Designing a minibinder for a terminase small subunit

The target is the terminase small subunit from Mycobacteriales.

Target sequence: MPRGLGTEGQKLWKGIVGEFDLGAEPHKVRILSDACATADVIKRLDDAARKAPLTVKGSMGQEVINPLIAQAQTARGQLAQLLGRLNFAGQDDD

Starting binder: MRRRGEEILSPRERRIQRRAVNRAIRRAVEYYRRAGLDVEEYERLVRELAERPIRRGAFTAFKHALSYVLLPPVDEEELERMIREAA

Modelled complex:
């Protein structure tokens, strides 16, 4: 397991390697490591967003979505891309 | 290292999984849309992930990973409930 993972990154790592054997695929190990780090980033953004209002005032005084929530959504899209590269169908033995 | 769980989900299992996952994706997309966010790229990426083939041995890991993408409106427990309801 990569060093420096937080709680959510460790949970994601353990959940995947418990069902997937990545030992012969160093590129997928790197992708998984990046995904776990991204899960930690998402947790930090969610926690920060939870401590702030759902909306904040924009430059014109209007209510707009908290930027932390927008950043968390972007990070989730990035996570989905990384997870897609892991190929849960898993045909690398041939 | 050996692969685990070589069996591909049956057609029935795939229909159940797709139905539940698509419902969960719609809920997450709607959550962000109601918050005023542009959801087009997020939805595209999540749907691409959800459409990938899954072997049976990987399904638990896939559901776990997918829950991280669907938070905050759909956590792993809610995804499990949606799968049961789709059966």
């Amino acid at each position: 397991m990569p060093r420096g993972l937080g709680t959510e990154g460790q949970k994601l790592w353990k959940g995947i390697v418990g069902e997937f054997d990545l030992g012969a695929e160093p590129h997928k190990v790197r992708i998984l490591s990046d995904a776990c780090a991204t899960a930690d980033v998402i947790k930090r953004l969610d926690d920060a967003a939870r401590k702030a209002p759902l909306t904040v005032k924009g430059s014109m005084g209007q209510e707009v979505i908290n930027p932390l929530i927008a950043q968390a959504q972007t990070a989730r899209g990035q996570l989905a891309q990384l997870l897609g590269r892991l190929n849960f169908a898993g045909q690398d033995d041939d | 290292m050996r692969r685990r769980g070589e069996e591909i989900l049956s057609p029935r299992e795939r229909r159940i999984q797709r139905r539940a996952v698509n419902r969960a994706i719609r809920r997450a997309v709607e959550y962000y849309r109601r918050a005023g966010l542009d959801v087009e790229e997020y939805e595209r990426l999540v749907r691409e992930l959800a459409e990938r083939p899954i072997r049976r041995g990987a399904f638990t890991a896939f559901k776990h990973a997918l829950s991280y993408v669907l938070l905050p409106p759909v956590d792993e427990e809610e995804l499990e409930r949606m799968i049961r309801e789709a059966a």

Nothing here is measured at the bench: the structures and the effects on binding are all computed predictions.

Round 1. What do A58L and F62L, both in helix 3, do to the starting binder?

Result: Predicted binding is reduced, so the starting design remains the current lead. Binder A58 lies against target F20 and F88, and binder F62 also meets F88. Neither leucine keeps a steady contact, and the binder shifts. The fit here seems to depend on shape as well as hydrophobicity, though either substitution could be responsible.

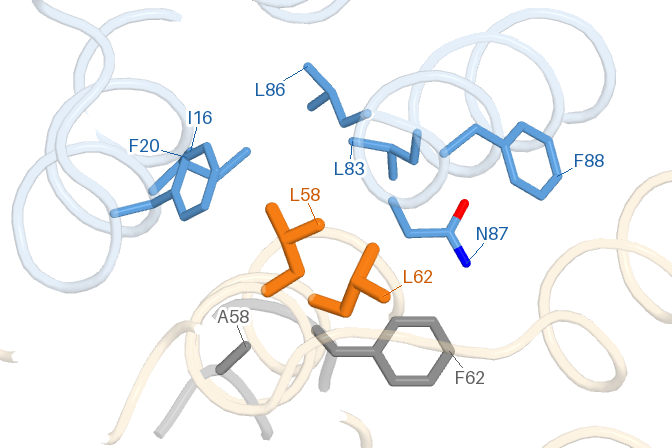
A58L and F62L near target F20 and F88, with old side chains gray, new ones orange and target residues blue. In every panel, a dashed line is a polar contact in that particular model; some don't hold up in repeat predictions, and the text doesn't count them.

Round 2. How does the binder fare with V39T and L49N in helix 2?

Result: The pair is inferior by the score and is dropped. Position 39 only grazes target Q73 either way. Binder L49 contacts target A80 and L83, whereas asparagine trades L83 for G84 as the binder moves. A polar amide may suit this nonpolar patch poorly.

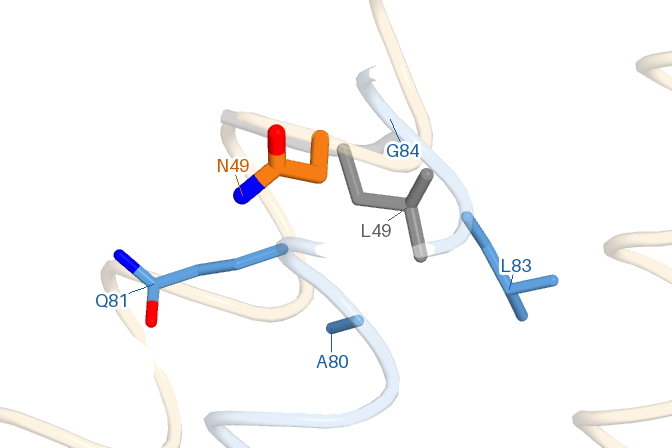
L49N beside target A80, L83 and G84.

Round 3. What follows from A35L in helix 1?

Result: Predicted binding is improved, and A35L joins the current lead. Both side chains touch target I65, but the larger leucine probably buries more of its hydrophobic surface.

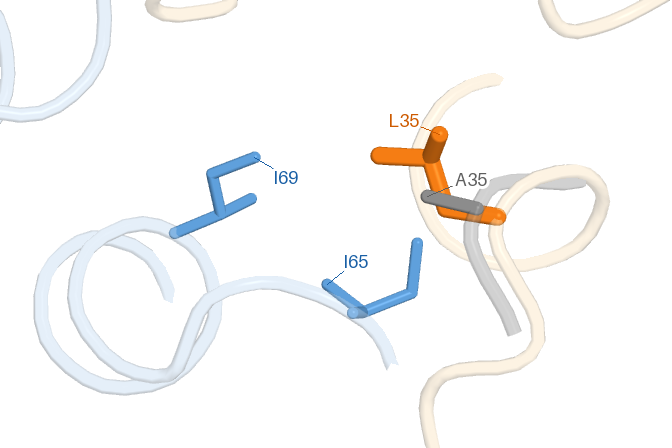
A35L with target I65 and I69.

Round 4. What does L37F do in the loop after helix 1?

Result: It is predicted to weaken binding, so leucine stays. Phenylalanine keeps the contacts with target I65, A70 and Q73 and adds I69. However, the backbone of binder D38 loses its hydrogen bond to target Q73, and binder Y42 leaves target R76. The bulky ring may displace its neighbours.

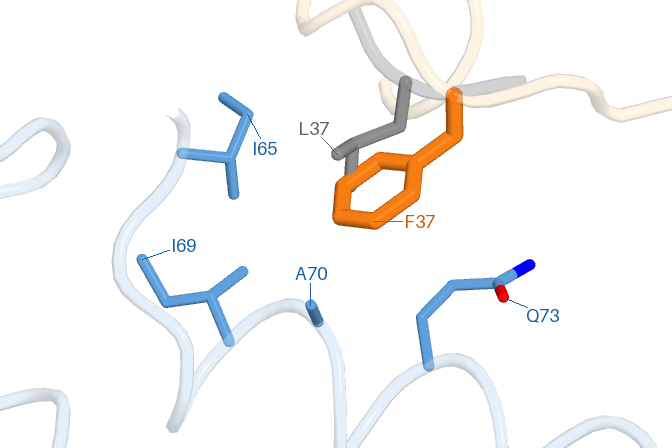
L37F among target I65, I69, A70 and Q73.

Round 5. What if L37F comes with R55Q, in the loop before helix 3?

Result: This design is inferior to the current lead by the score and is set aside. Position 37 gains target I69 but loses Q73. At position 55, glutamine keeps the backbone pairing with target F88 and adds a hydrogen bond to A89, but gives up arginine's contact with F20.

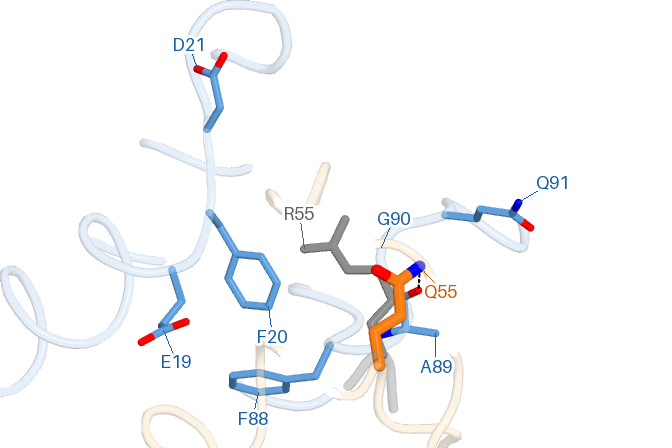
R55Q near target F20, F88, A89 and G90.

Round 6. What comes of P72D in the loop after helix 3, plus R81Y in helix 4?

Result: Predicted binding is essentially unchanged, and neither is kept. Binder P72 only brushes target R76, and aspartate finds no steady partner. Position 81 has none before or after.

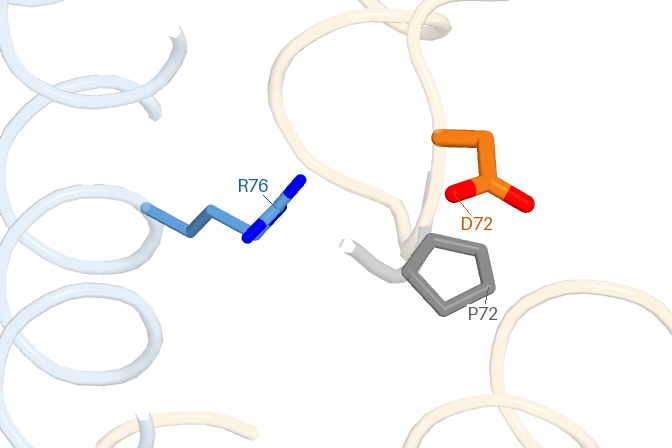
P72D near target R76, with the old binder overlaid on the new pose.

Round 7. How do V46A in helix 2 and the loop substitution L71I compare with the current lead?

Result: They are about level by the score, and the current lead stands. Position 46 skims target A80 in both designs. Position 71 loses its backbone hydrogen bond to target R76, apparently at little cost.

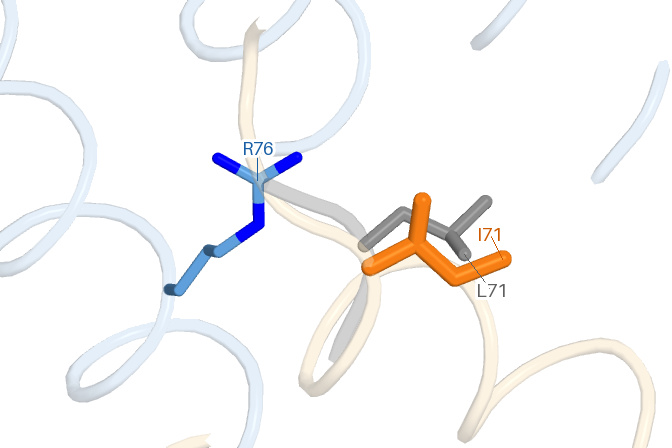
L71I beside target R76.

Round 8. What is the effect of E6N in the N-terminal loop?

Result: Predicted binding stays about the same, and E6 is retained. Neither residue holds a steady target contact, which may be why removing the charge matters little.

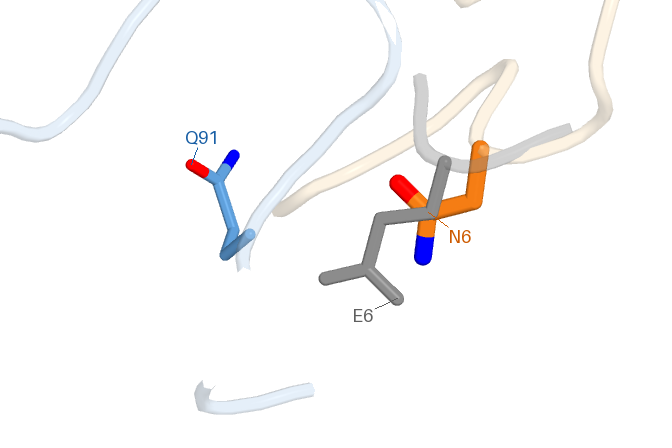
E6N with target Q91.

Round 9. What happens with Y32D in helix 1 and the loop substitution R55H?

Result: Together they are predicted to weaken binding and are discarded. Binder Y32 rests against target Q73 and hydrogen-bonds to R76; the shorter aspartate bonds to Q73 instead. At position 55, histidine holds target A89 but loses F20, G90 and the backbone bond to F88. Either set of losses could matter.

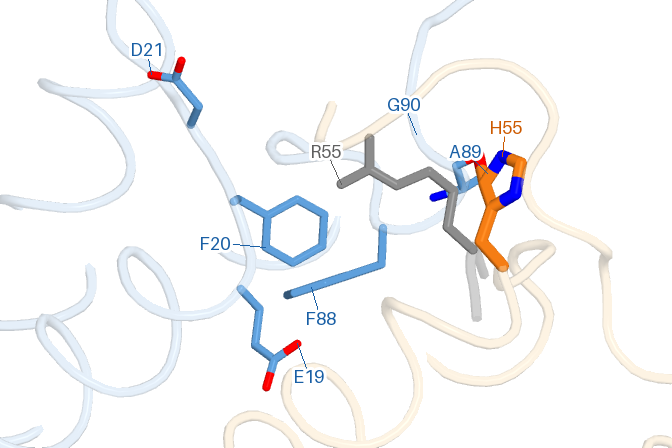
R55H near target F20, F88, A89 and G90.

Round 10. Where do L35K in helix 1 and P53M, in the loop after helix 2, leave the design?

Result: The score barely separates it from the current lead, which stays. Lysine still touches target I65, plausibly through its hydrocarbon stem. Methionine loses proline's packing and backbone bond with target A89. The binder shifts and its M1 reaches target F20, L22 and L86, perhaps compensating.

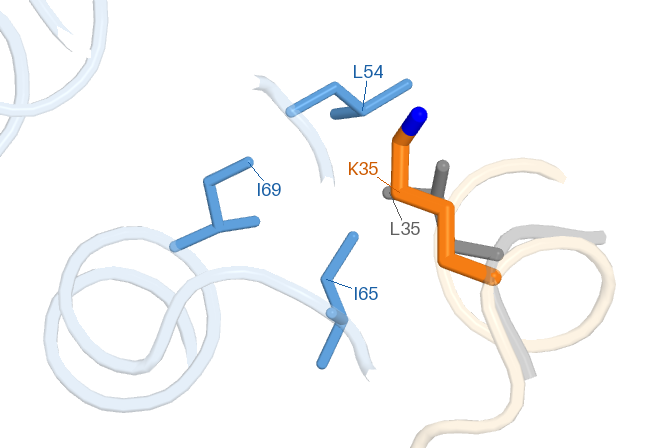
L35K with target L54, I65 and I69.

Round 11. What about the loop substitution P53V with A61Y in helix 3?

Result: Predicted binding is roughly unchanged, and neither is carried forward. Position 53 lets go of target A89. Binder A61 contacts target I16 and E19, while tyrosine keeps I16, reaches F20 and N87, and bonds to the backbone of L83. The binder settles differently, with gains and losses that seem to cancel.

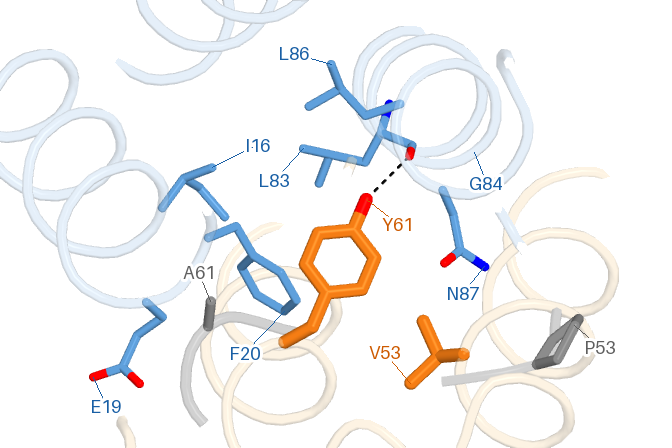
A61Y and P53V near target I16, E19, F20 and N87.

Round 12. What does E6D do in the N-terminal loop?

Result: It is comparable by the score and is not adopted. Aspartate keeps the charge on a shorter side chain and, like glutamate, makes no lasting target contact.

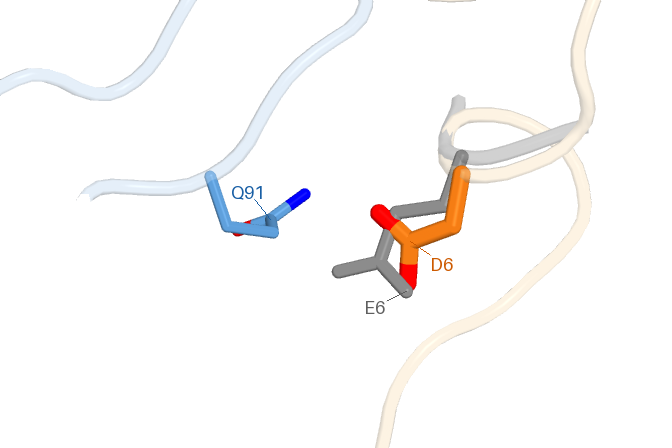
E6D with target Q91.

Round 13. How does L49V in helix 2 fare?

Result: Predicted binding is little changed, so leucine remains. Valine preserves the contacts with target A80 and L83 and adds G84, suggesting that a smaller hydrophobic residue suffices.

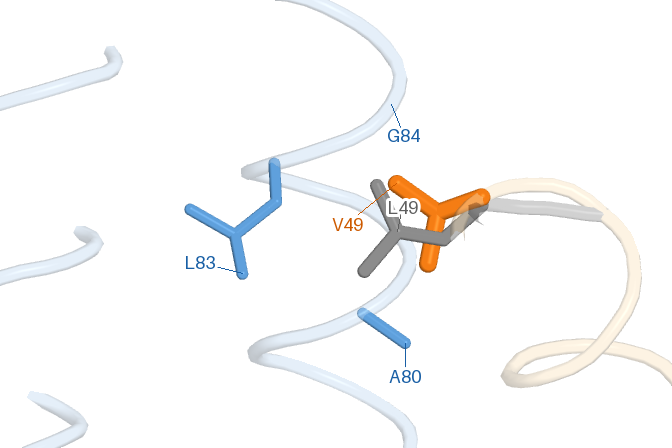
L49V beside target A80, L83 and G84.

Round 14. What happens when A58L is paired with V69T in helix 3?

Result: The pair is predicted to strengthen binding, and both enter the current lead. Leucine keeps alanine's contacts with target F20 and F88 and adds E19. Threonine, similar to valine in shape, still meets target L79 and A80. Binder Y32 gains target I69. Neither substitution can be credited alone, though the contrast with round 1 suggests that binder L58 may need F62 beside it.

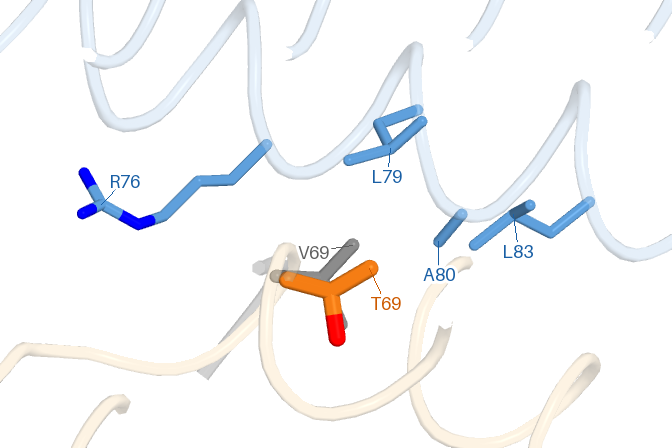
V69T near target R76, L79 and A80.

Round 15. What do L45R in helix 2 and A61I in helix 3 bring?

Result: Predicted binding is greatly reduced, and both are rejected. Arginine keeps leucine's contacts with target G77 and Q81 and adds a hydrogen bond to Q81. Position 61 exchanges target E19 for F20 and F88. The binder shifts, and its P53 loses the backbone bond to target A89. Branched isoleucine may seat the helix badly, but size alone is an unlikely explanation, since tyrosine is tolerated in round 11, and arginine may share the blame.

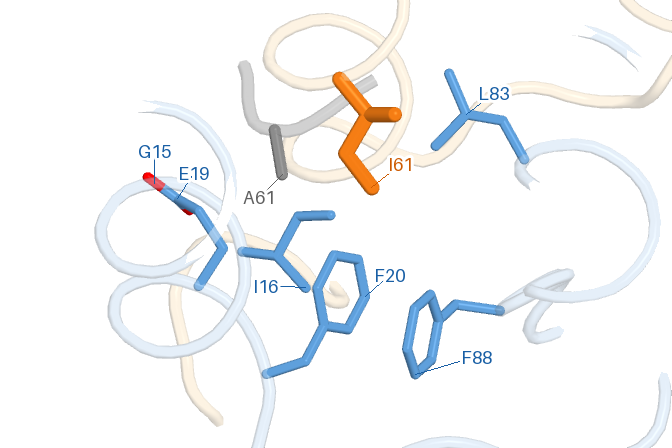
A61I among target I16, E19, F20 and F88.

Round 16. What is the effect of T69M at the end of helix 3 and L70Q just beyond it?

Result: The design is far inferior by the score, and the current lead holds. Methionine retains target A80 but loses L79, while position 70 keeps its backbone bond to target R76. Binder Y32 loses its own bond to R76, and binder L35 parts from target L54. The long methionine may fit poorly, although its effect cannot be separated from the glutamine's.

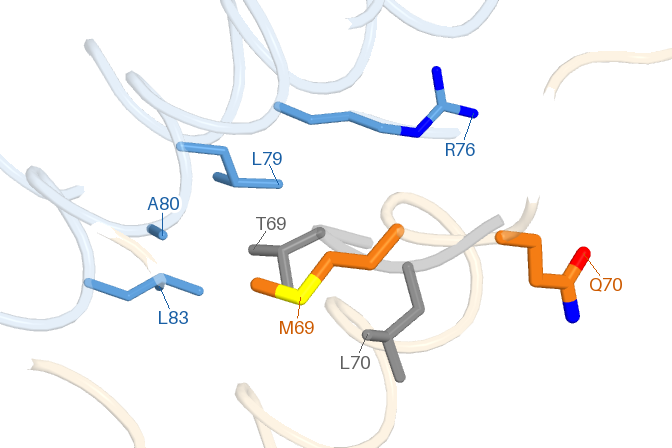
T69M and L70Q near target R76, L79 and A80.

Round 17. How does the binder respond to R23E in helix 1 and Y68L in helix 3?

Result: Predicted binding is reduced, and neither is kept. Position 23 has no steady target contact either way. Binder Y68 hydrogen-bonds to the side chain and backbone of target E8 and nestles against L12, A39 and L79. Leucine keeps only L79 and adds a backbone bond to target R76, so losing the ring and hydroxyl is the likelier cause.

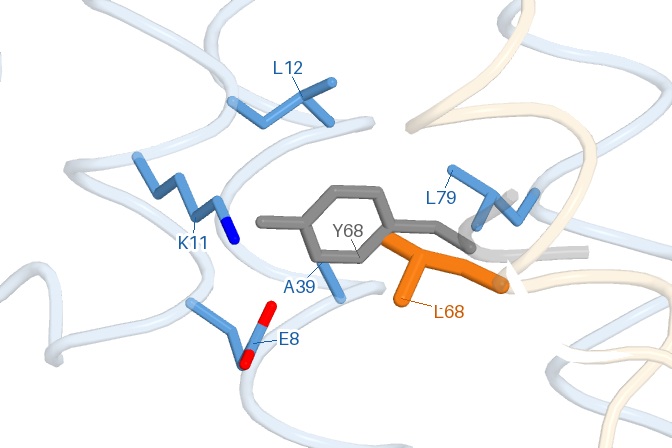
Y68L with target E8, L12, A39 and L79.

The best design carries A35L, A58L and V69T. It is far superior to the start by the score, and its interface is predicted with confidence.

Final binder: MRRRGEEILSPRERRIQRRAVNRAIRRAVEYYRRLGLDVEEYERLVRELAERPIRRGLFTAFKHALSYTLLPPVDEEELERMIREAA

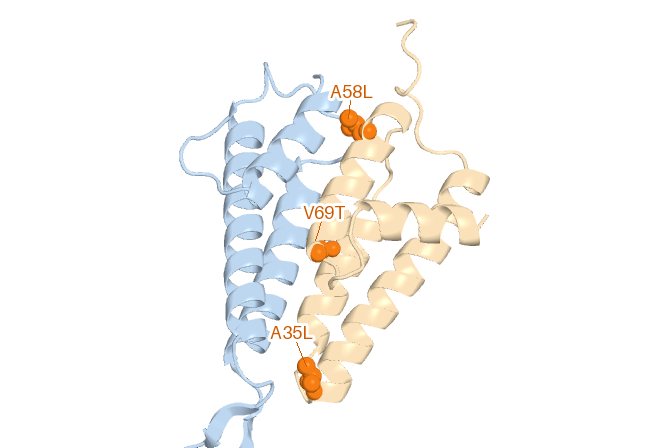
The final complex, with the target pale blue, the binder pale orange and side chains that differ from the start as orange spheres.

The predictions favor a largely hydrophobic interface supported by hydrogen bonds. In binder helix 3, they favor tyrosine at 68 for target E8 and its nonpolar neighbours, leucine at 58 with phenylalanine at 62 around target F88, alanine at 61 against target I16 and E19, and a compact residue at 69 against target L79 and A80. Elsewhere, they favor leucines at 35 and 37 over target I65, tyrosine at 32 for target Q73 and R76, leucine at 45 against target G77 and Q81, and leucine or valine at 49 for target A80 and L83. Binder P53 and R55 add backbone bonds to target A89 and F88.

The predictions disfavor phenylalanine at binder position 37. Less certainly, because each comes with a second substitution, they disfavor Y32D, L45R, L49N, R55H, A61I, F62L, Y68L, T69M and L70Q. A new local contact does not ensure better predicted binding, particularly when the binder moves or loses contacts elsewhere.